# Mutations in a minibinder against ribosomal protein eL22

The target is large ribosomal subunit protein eL22 from Carpediemonas membranifera.

Target sequence: MSKATKFVVDCMQPIRDEIFEISDFHQYLIEHFKVGKNGKAGQLGDDVTIKMEKYSVIIVSKDAFAKRYLKYLAAKFLKKNDLRDYLRIVANAKNSYQLRYYSVDEETEEQE

Starting binder sequence: GWTRAEIREAVEFAKIFTLDSEPGEEEITEEEVSVEWELVDNGNALRLVATDIYGTWTFILRKLEEENTFFVRVTDPNGEVTEMTVKLDIEPD

Predicted structure:
């Protein structure tokens, strides 16, 4: 079996700005990060663990493509919360993403 | 069969899946990813071809028993194949 890898989504900016609760993102992932139990290569079944920290969610998985699947789910979470136009998901390291504001609209909208 | 909602979500999945996965890569929007799809294997599978400035990704999706859950075979731009199971967040039409 391949060794499990830790994938992180760093949400510090939007969490400090109180745009959403980290627990809501964590719950969304729990509900949607499900995989079949068949023994196929790259299968994410019972070996996927989803943890929550103050500013981040952490996925522990043996499948290298779990990072891209995590990006899909993060994008859907943002879309369901009407945040897709304000936040983008940036690959800031080999095994992590960071939620960042789009640079074009940041200062103008915050002064509202 | 495959519903329009399922196909729409699979296309979105393919677009997001192919976008930026390496640090320092140029930002690519979903509009910069072209996805073509077709039903194959007598309608039992959905084939998607996603193309951007970094190359072409091919996806073959087959429905599993669990709702909104699919077996996915992904071929990356270098021809390397990986298989995985995903659950998609599908909104009904």
């Amino acid at each position: 079996m391949s060794k499990a890898t830790k994938f992180v989504v760093d949400c510090m900016q939007p969490i400090r700005d109180e745009i959403f609760e980290i627990s809501d993102f964590h719950q969304y992932l729990i509900e949607h990060f499900k995989v079949g139990k068949n023994g196929k290569a790259g299968q994410l079944g019972d070996d996927v663990t989803i943890k929550m920290e103050k500013y981040s969610v952490i996925i522990v998985s043996k499948d290298a493509f779990a990072k891209r699947y995590l990006k899909y789910l993060a994008a859907k979470f943002l879309k369901k919360n009407d945040l897709r136009d304000y936040l983008r998901i940036v690959a800031n390291a080999k095994n992590s993403y960071q939620l960042r504001y789009y640079s074009v609209d940041e200062e103008t909208e915050e002064q509202e | 069969g495959w519903t329009r909602a399922e196909i729409r979500e699979a296309v979105e999945f393919a677009k997001i899946f192919t976008l930026d996965s390496e640090p320092g890569e140029e930002e690519i929007t979903e509009e910069e990813v072209s996805v073509e799809w077709e039903l194959v294997d007598n309608g039992n599978a959905l084939r998607l071809v996603a193309t951007d400035i970094y190359g072409t990704w091919t996806f073959i999706l087959r429905k599993l028993e669990e709702e909104n859950t699919f077996f996915v075979r992904v071929t990356d731009p270098n021809g390397e194949v990986t298989e995985m199971t995903v659950k998609l967040d599908i909104e009904p039409d």

All structures and changes in binding described here are computational predictions, not measurements.

## Glu9→Lys and Ser21→Asn

The binder mutations Glu9→Lys and Ser21→Asn together greatly reduce predicted binding. In the starting design, Glu9 of the first helix hydrogen-bonds to target Tyr72 and forms a salt bridge with target Lys76, while loop residue Ser21 only grazes the target. The mutant has no reliable modelled placement. Charge reversal beside Lys76 is a plausible cause, although this pair cannot separate the two effects. The starting design remains the parent sequence.

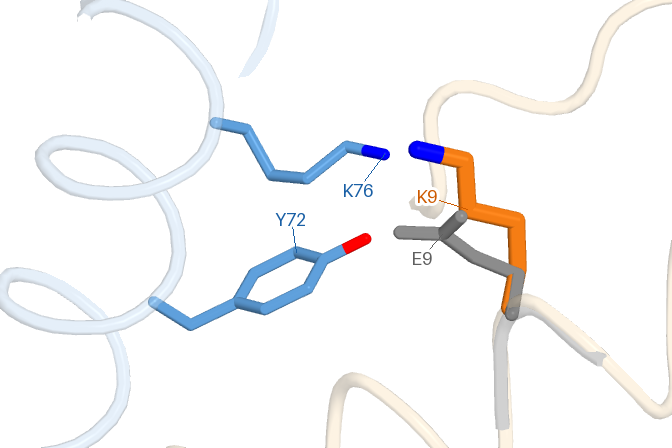
Glu9→Lys, overlaid on the earlier design's pose, is shown with target Tyr72 and Lys76, with the old side chain gray, the new one orange and target residues blue. The close-ups each come from a single predicted structure, whose polar contacts are dashed; a bond that most other predictions lack is treated as absent in the text.

## Thr29→Glu

Predicted binding is essentially unchanged by Thr29→Glu. Neither side chain at this binder loop position makes lasting contact with the target, so the added charge apparently finds no partner. The mutation is not kept.

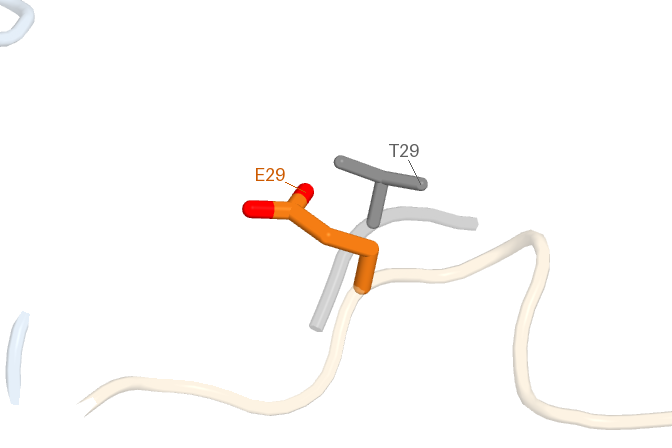
Thr29→Glu is shown with no target residue close enough to be drawn.

## Glu9→Lys

On its own, Glu9→Lys is computed to be strongly unfavorable. Again the binder cannot be placed with confidence, so the mutation at position 21 is not needed for the loss. The likely explanation is that a carboxylate paired with target Lys76 gives way to a positive group that repels it. Glu9 is retained.

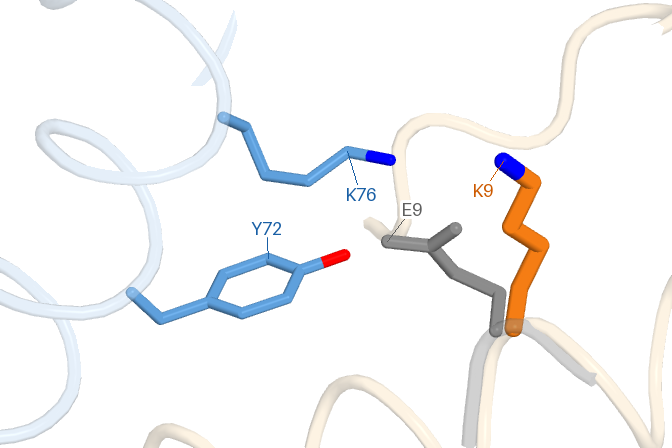
Glu9→Lys is shown beside target Tyr72 and Lys76.

## Leu88→Ile

Leu88→Ile leaves predicted binding about the same. This binder loop residue rests against target Tyr72 as leucine but hardly reaches it as isoleucine, and binder Glu9 also loses its contacts with that ring. A new salt bridge from binder Asp20 to target Arg68 and a hydrogen bond from binder Asp89 to target His32 may compensate. The parent sequence stands.

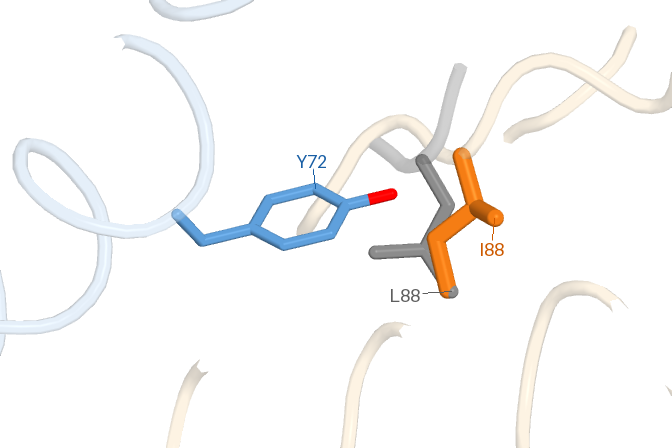
Leu88→Ile is shown next to target Tyr72.

## Ile16→Gly and Leu88→Tyr

Combining Ile16→Gly with Leu88→Tyr sharply reduces predicted binding. Ile16, in the binder's first helix, lies against target Lys71, Tyr72 and Ala75, and its backbone hydrogen-bonds to Lys71. Glycine keeps almost none of this, whereas binder Tyr88 still meets target Tyr72. The binder shifts, and its fifth strand loses contacts with target Val35, Phe65 and Tyr69. Glycine removes hydrophobic surface and tends to destabilize helices, making it the likelier cause, but it is not tested alone. Both mutations are discarded.

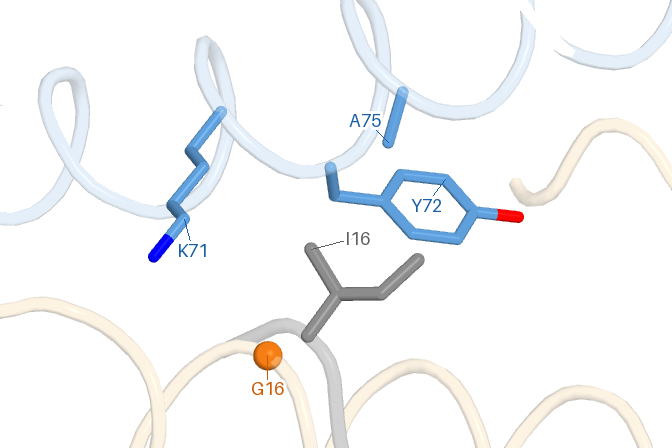
Ile16→Gly is shown with target Lys71, Tyr72 and Ala75.

## Lys87→Tyr

With Lys87→Tyr, in the binder's fifth strand, predicted binding is roughly unchanged. The backbone hydrogen bond to target Tyr69 persists, and the new ring settles against target His32. Other contacts are traded: binder Asp20 gains a salt bridge to target Arg68, while binder Asp89 loses packing against target Tyr28. The ring seems tolerated without net benefit and is not adopted.

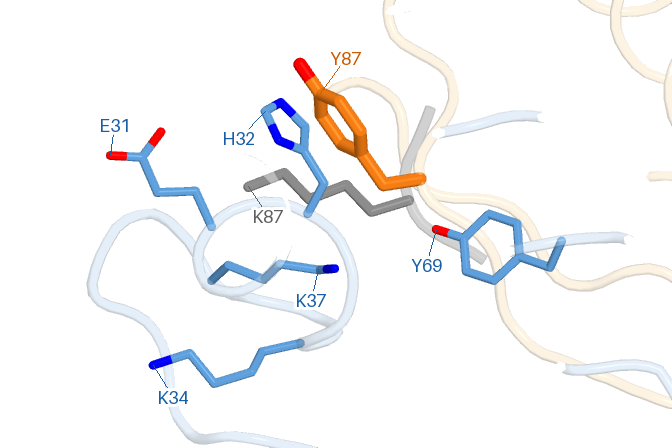
Lys87→Tyr is shown among target Glu31, His32, Lys34, Lys37 and Tyr69.

## Lys87→Gln

Lys87→Gln is computed to be favorable. Binder Gln87 keeps the backbone hydrogen bond to target Tyr69 and now lies along target Lys34, with a hydrogen bond between their main chains. Binder Thr85 forms a similar bond with target Gly36, and binder Asp20 pairs with target Arg68, although some packing against target Val35 and Tyr69 is lost.

A neutral, flexible side chain may let the strand fit more closely against this lysine-bearing target loop. Removing the charge is probably not the whole explanation, since tyrosine does so without a gain. This mutant becomes the parent sequence.

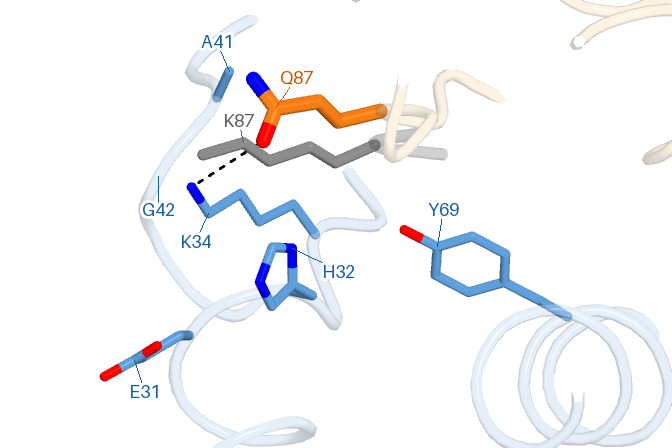
Lys87→Gln is shown among target Glu31, His32, Lys34, Ala41, Gly42 and Tyr69.

## Glu9→Val

Predicted binding falls steeply with Glu9→Val. Valine makes only faint contact with target Tyr72 and cannot form the salt bridge to target Lys76. Binder Asp20 also loses its salt bridges to target Lys67 and Arg68. Because valine is uncharged, repulsion is evidently not required for a large loss at position 9, and removing the acid may be enough. The mutation is dropped.

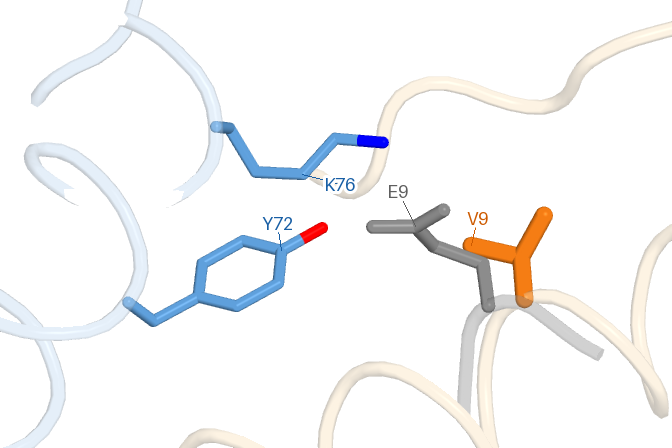
Glu9→Val is shown beside target Tyr72 and Lys76.

## Glu27→Pro and Gln87→Pro

The double mutation Glu27→Pro and Gln87→Pro is computed to be unfavorable. Binder loop residue 27 exchanges a salt bridge with target Arg88 for packing against target Arg88 and Val90. Binder Pro87 keeps the hydrogen bond to target Tyr69 but loses the main-chain bond to target Lys34, and the bond from binder Thr85 to target Gly36 disappears too. Proline lacks an amide hydrogen and suits strand pairing poorly, though either mutation could contribute. Neither is kept.

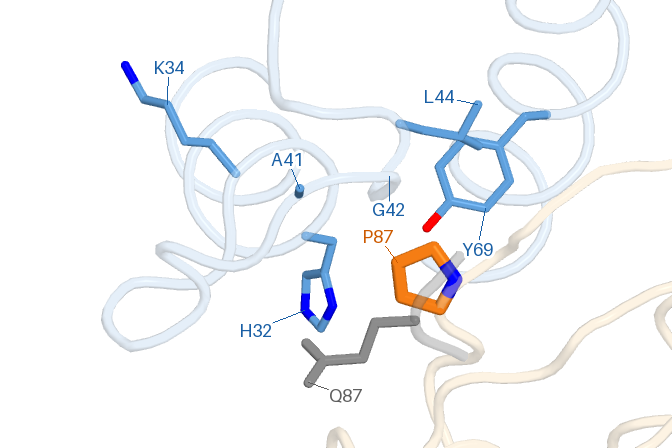
Gln87→Pro is shown with target His32, Lys34, Ala41, Gly42, Leu44 and Tyr69.

## Glu9→Lys and Phe17→Tyr

Pairing Glu9→Lys with Phe17→Tyr greatly reduces predicted binding. Binder Lys9 sits near the like charge of target Lys76, and the binder moves on the target surface. In the same binder helix, Tyr17 keeps the contacts that phenylalanine makes with target Arg68 but trades target Phe65 for Ala66 and Tyr69. Glu9→Lys is already damaging alone, so this mutant says little about tyrosine at position 17. The parent sequence is retained.

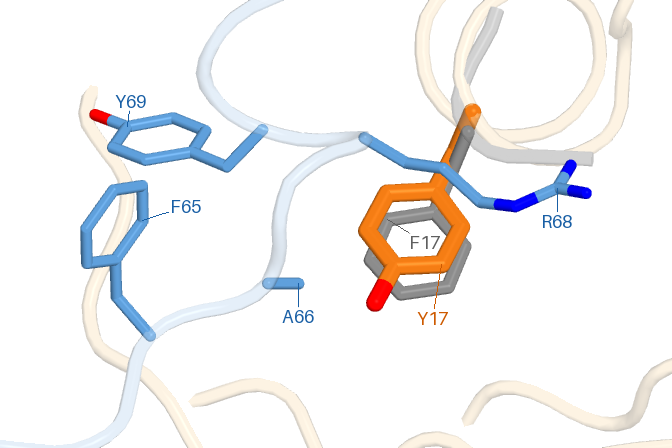
Phe17→Tyr is shown with target Phe65, Ala66, Arg68 and Tyr69.

## Glu9→Ile

Glu9→Ile is computed to be highly unfavorable. Like valine, isoleucine only brushes target Tyr72 and offers target Lys76 no opposite charge. Further along the interface, binder Asp89 loses its bonds to target Lys76 and Lys80, and binder Thr85 its bond to target Gly36. A larger hydrophobic group apparently cannot replace the acid, and Glu9 stays.

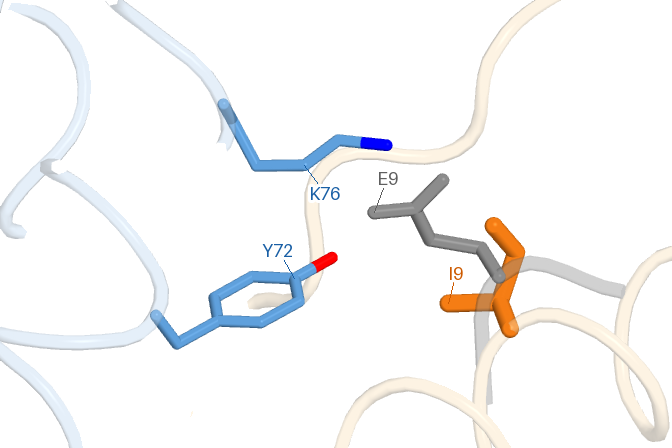
Glu9→Ile is shown beside target Tyr72 and Lys76.

## Glu9→Asp and Glu22→Asp

Predicted binding is about unchanged when Glu9→Asp is combined with Glu22→Asp. The shorter Asp9 no longer contacts target Tyr72 but preserves the salt bridge to target Lys76. Binder loop residue 22 gives up only a marginal contact with target Ala91. Set against lysine, valine and isoleucine, this suggests that negative charge matters more at position 9 than reaching Tyr72. The pair is not carried forward.

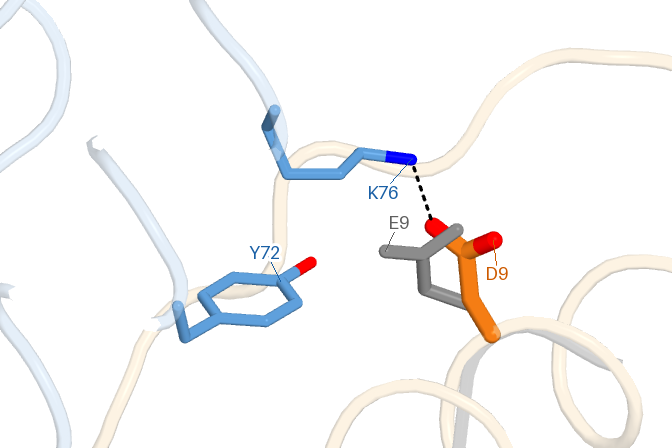
Glu9→Asp is shown beside target Tyr72 and Lys76.

## Glu12→Leu and Phe13→Glu

Together, Glu12→Leu and Phe13→Glu in the binder's first helix cause a large reduction in predicted binding. Leu12 cannot make the salt bridges that Glu12 forms with target Lys76 and Lys79. Glu13 still touches target Tyr72 but places a charge where an aromatic ring sat. Each mutation plausibly mismatches its surroundings, and their shares of the loss cannot be separated. Both are discarded.

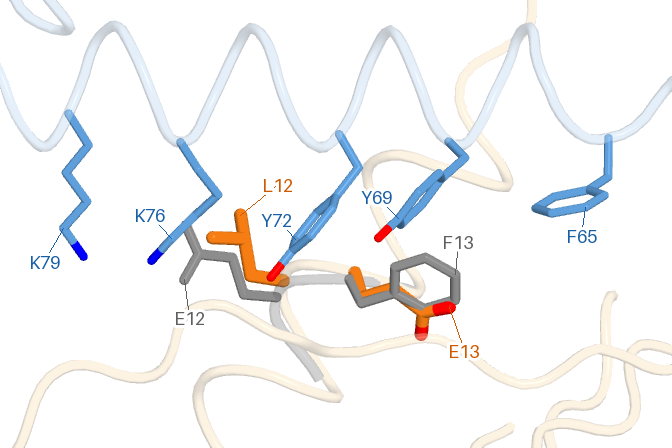
Phe13→Glu and Glu12→Leu are shown with target Phe65, Tyr69, Tyr72, Lys76 and Lys79.

## Met84→Arg and Leu88→Ala

The mutant carrying Met84→Arg and Leu88→Ala is computed to be roughly neutral. In the binder's fifth strand, Arg84 keeps the methionine's contact with target Phe65, reaches target Val35 and forms a salt bridge with target Asp63, but it also approaches the positive target Lys37. Binder Ala88 loses most of the contact with target Tyr72. These gains and losses may cancel, and the parent sequence stays as it is.

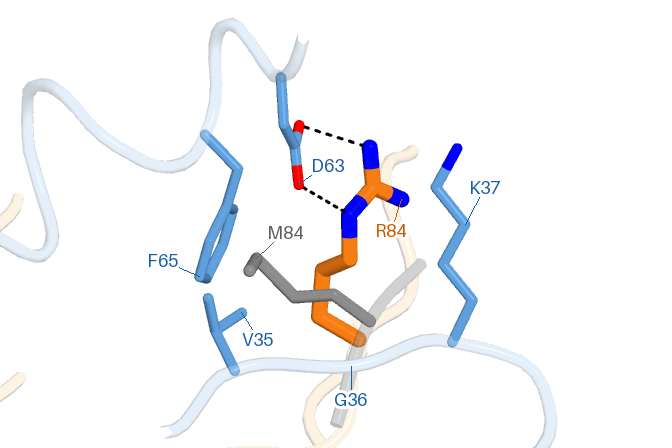
Met84→Arg is shown with target Val35, Gly36, Lys37, Asp63 and Phe65.

## Asp20→Pro and Met84→Ala

Predicted binding is improved by Asp20→Pro together with Met84→Ala. Binder Pro20 gives up the aspartate's salt bridges to target Lys67 and Arg68 and its hydrogen bond to target Tyr97, and only skims target Lys71. Around it, however, backbone hydrogen bonds appear from binder Ile16 to target Lys71, binder Leu19 to target Arg68, and binder Ser21 to target Lys67. Binder Ala84, though small, still contacts target Phe65.

Proline may hold the loop in a shape that presents its backbone to these basic side chains, and alanine may allow a closer fit around Phe65. Neither is tested alone, so the gain belongs to the pair. Both enter the parent sequence.

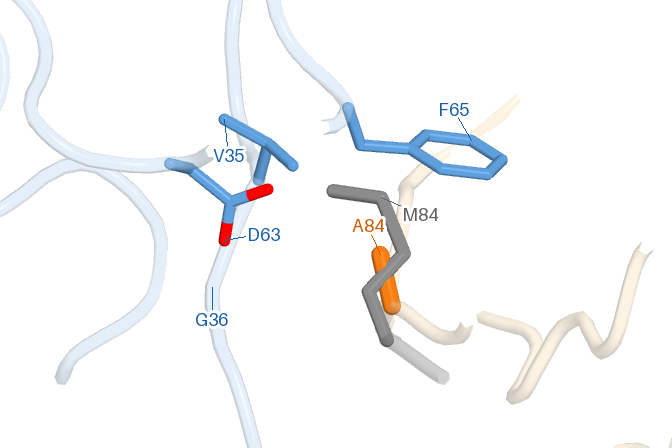
Met84→Ala is shown with target Val35, Gly36, Asp63 and Phe65.

## Glu31→Ser

Glu31→Ser leaves predicted binding essentially unchanged. This binder loop position has no persistent target contact with either residue, which probably explains why its charge is dispensable. The mutation is not kept.

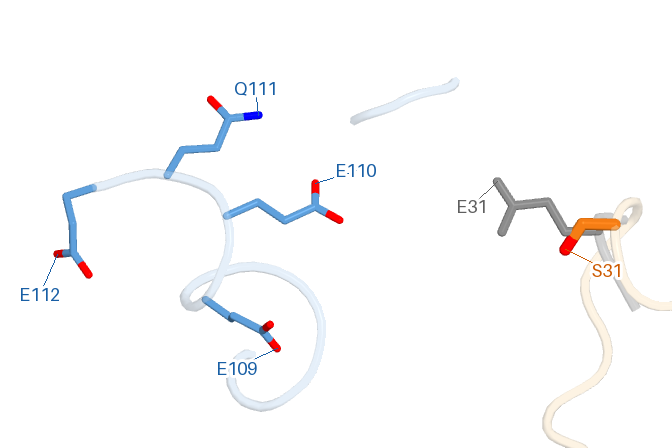
Glu31→Ser is shown with target Glu109, Glu110, Gln111 and Glu112.

## Thr69→Ile

With Thr69→Ile, in the binder's fourth strand, predicted binding is about the same. Threonine scarcely reaches target Leu44, whereas isoleucine nestles against target Ala41 and Leu44. Binder Glu22 also gains a salt bridge to target Lys67. These additions do not explain the lack of a gain, and the mutation is not adopted.

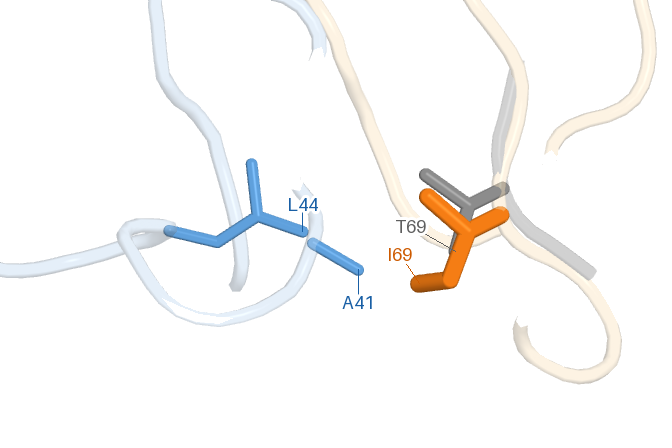
Thr69→Ile is shown next to target Ala41 and Leu44.

## Phe13→Trp and Glu66→Phe

Phe13→Trp with Glu66→Phe is computed to be unfavorable. Binder Trp13 contacts target Phe65 and Tyr72 just as phenylalanine does, and binder loop residue 66 touches target Ala41 before and after. With the same partners throughout, the contacts do not account for the loss or assign it to either mutation. The parent sequence is retained.

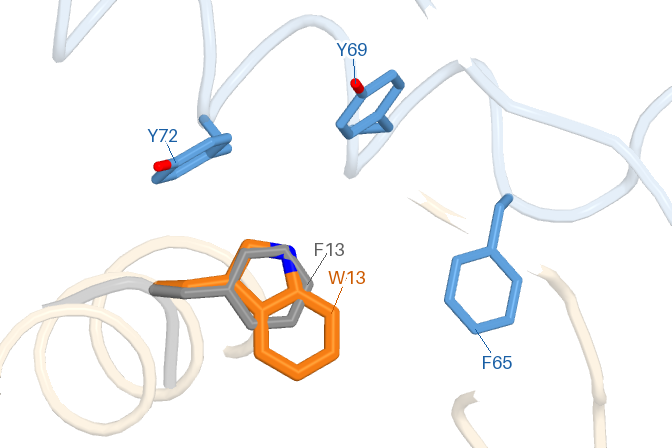
Phe13→Trp is shown with target Phe65, Tyr69 and Tyr72.

## Final design

The best design carries Asp20→Pro, Met84→Ala and Lys87→Gln. Its predicted binding is greatly improved over the starting design, and its interface is modelled with confidence.

Final binder sequence: GWTRAEIREAVEFAKIFTLPSEPGEEEITEEEVSVEWELVDNGNALRLVATDIYGTWTFILRKLEEENTFFVRVTDPNGEVTEATVQLDIEPD

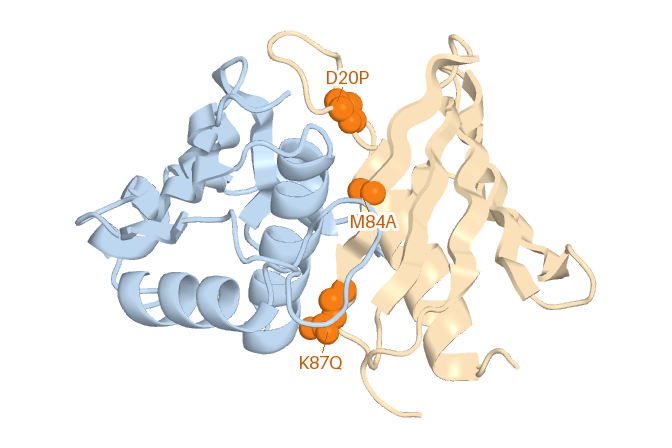
The final complex is shown with the target pale blue, the binder pale orange and the side chains that differ from the start as orange spheres.

## What the predictions favor against eL22

The predictions favor acidic residues facing the target's helical lysines. The clearest case is binder position 9 opposite target Lys76, where glutamate is retained and aspartate appears tolerated. Binder Glu12, Asp89 and Glu91 extend this pairing to target Lys79 and Lys80.

Beside these charges, the modelled interface relies on hydrophobic side chains. Binder Phe13, Ile16, Phe17 and Val86 cover target Phe65, Tyr69, Tyr72 and Ala75, although the evidence for positions 13 and 16 comes only from double mutants. Extra bulk or contact at binder positions 69 and 87 brings no predicted gain.

Both improvements coincide with new backbone hydrogen bonds. Glutamine is favored at binder position 87, where the strand pairs with target Lys34 and Gly36. Binder Pro20 and Ala84 are favored as a pair, with the loop around position 20 bonding to target Lys67, Arg68 and Lys71.

The predictions argue most firmly against lysine, valine or isoleucine at binder position 9. With less certainty, since these changes come in pairs, they also disfavor removing the acid at 12, placing a charge or tryptophan at 13, glycine at 16, and proline at 87.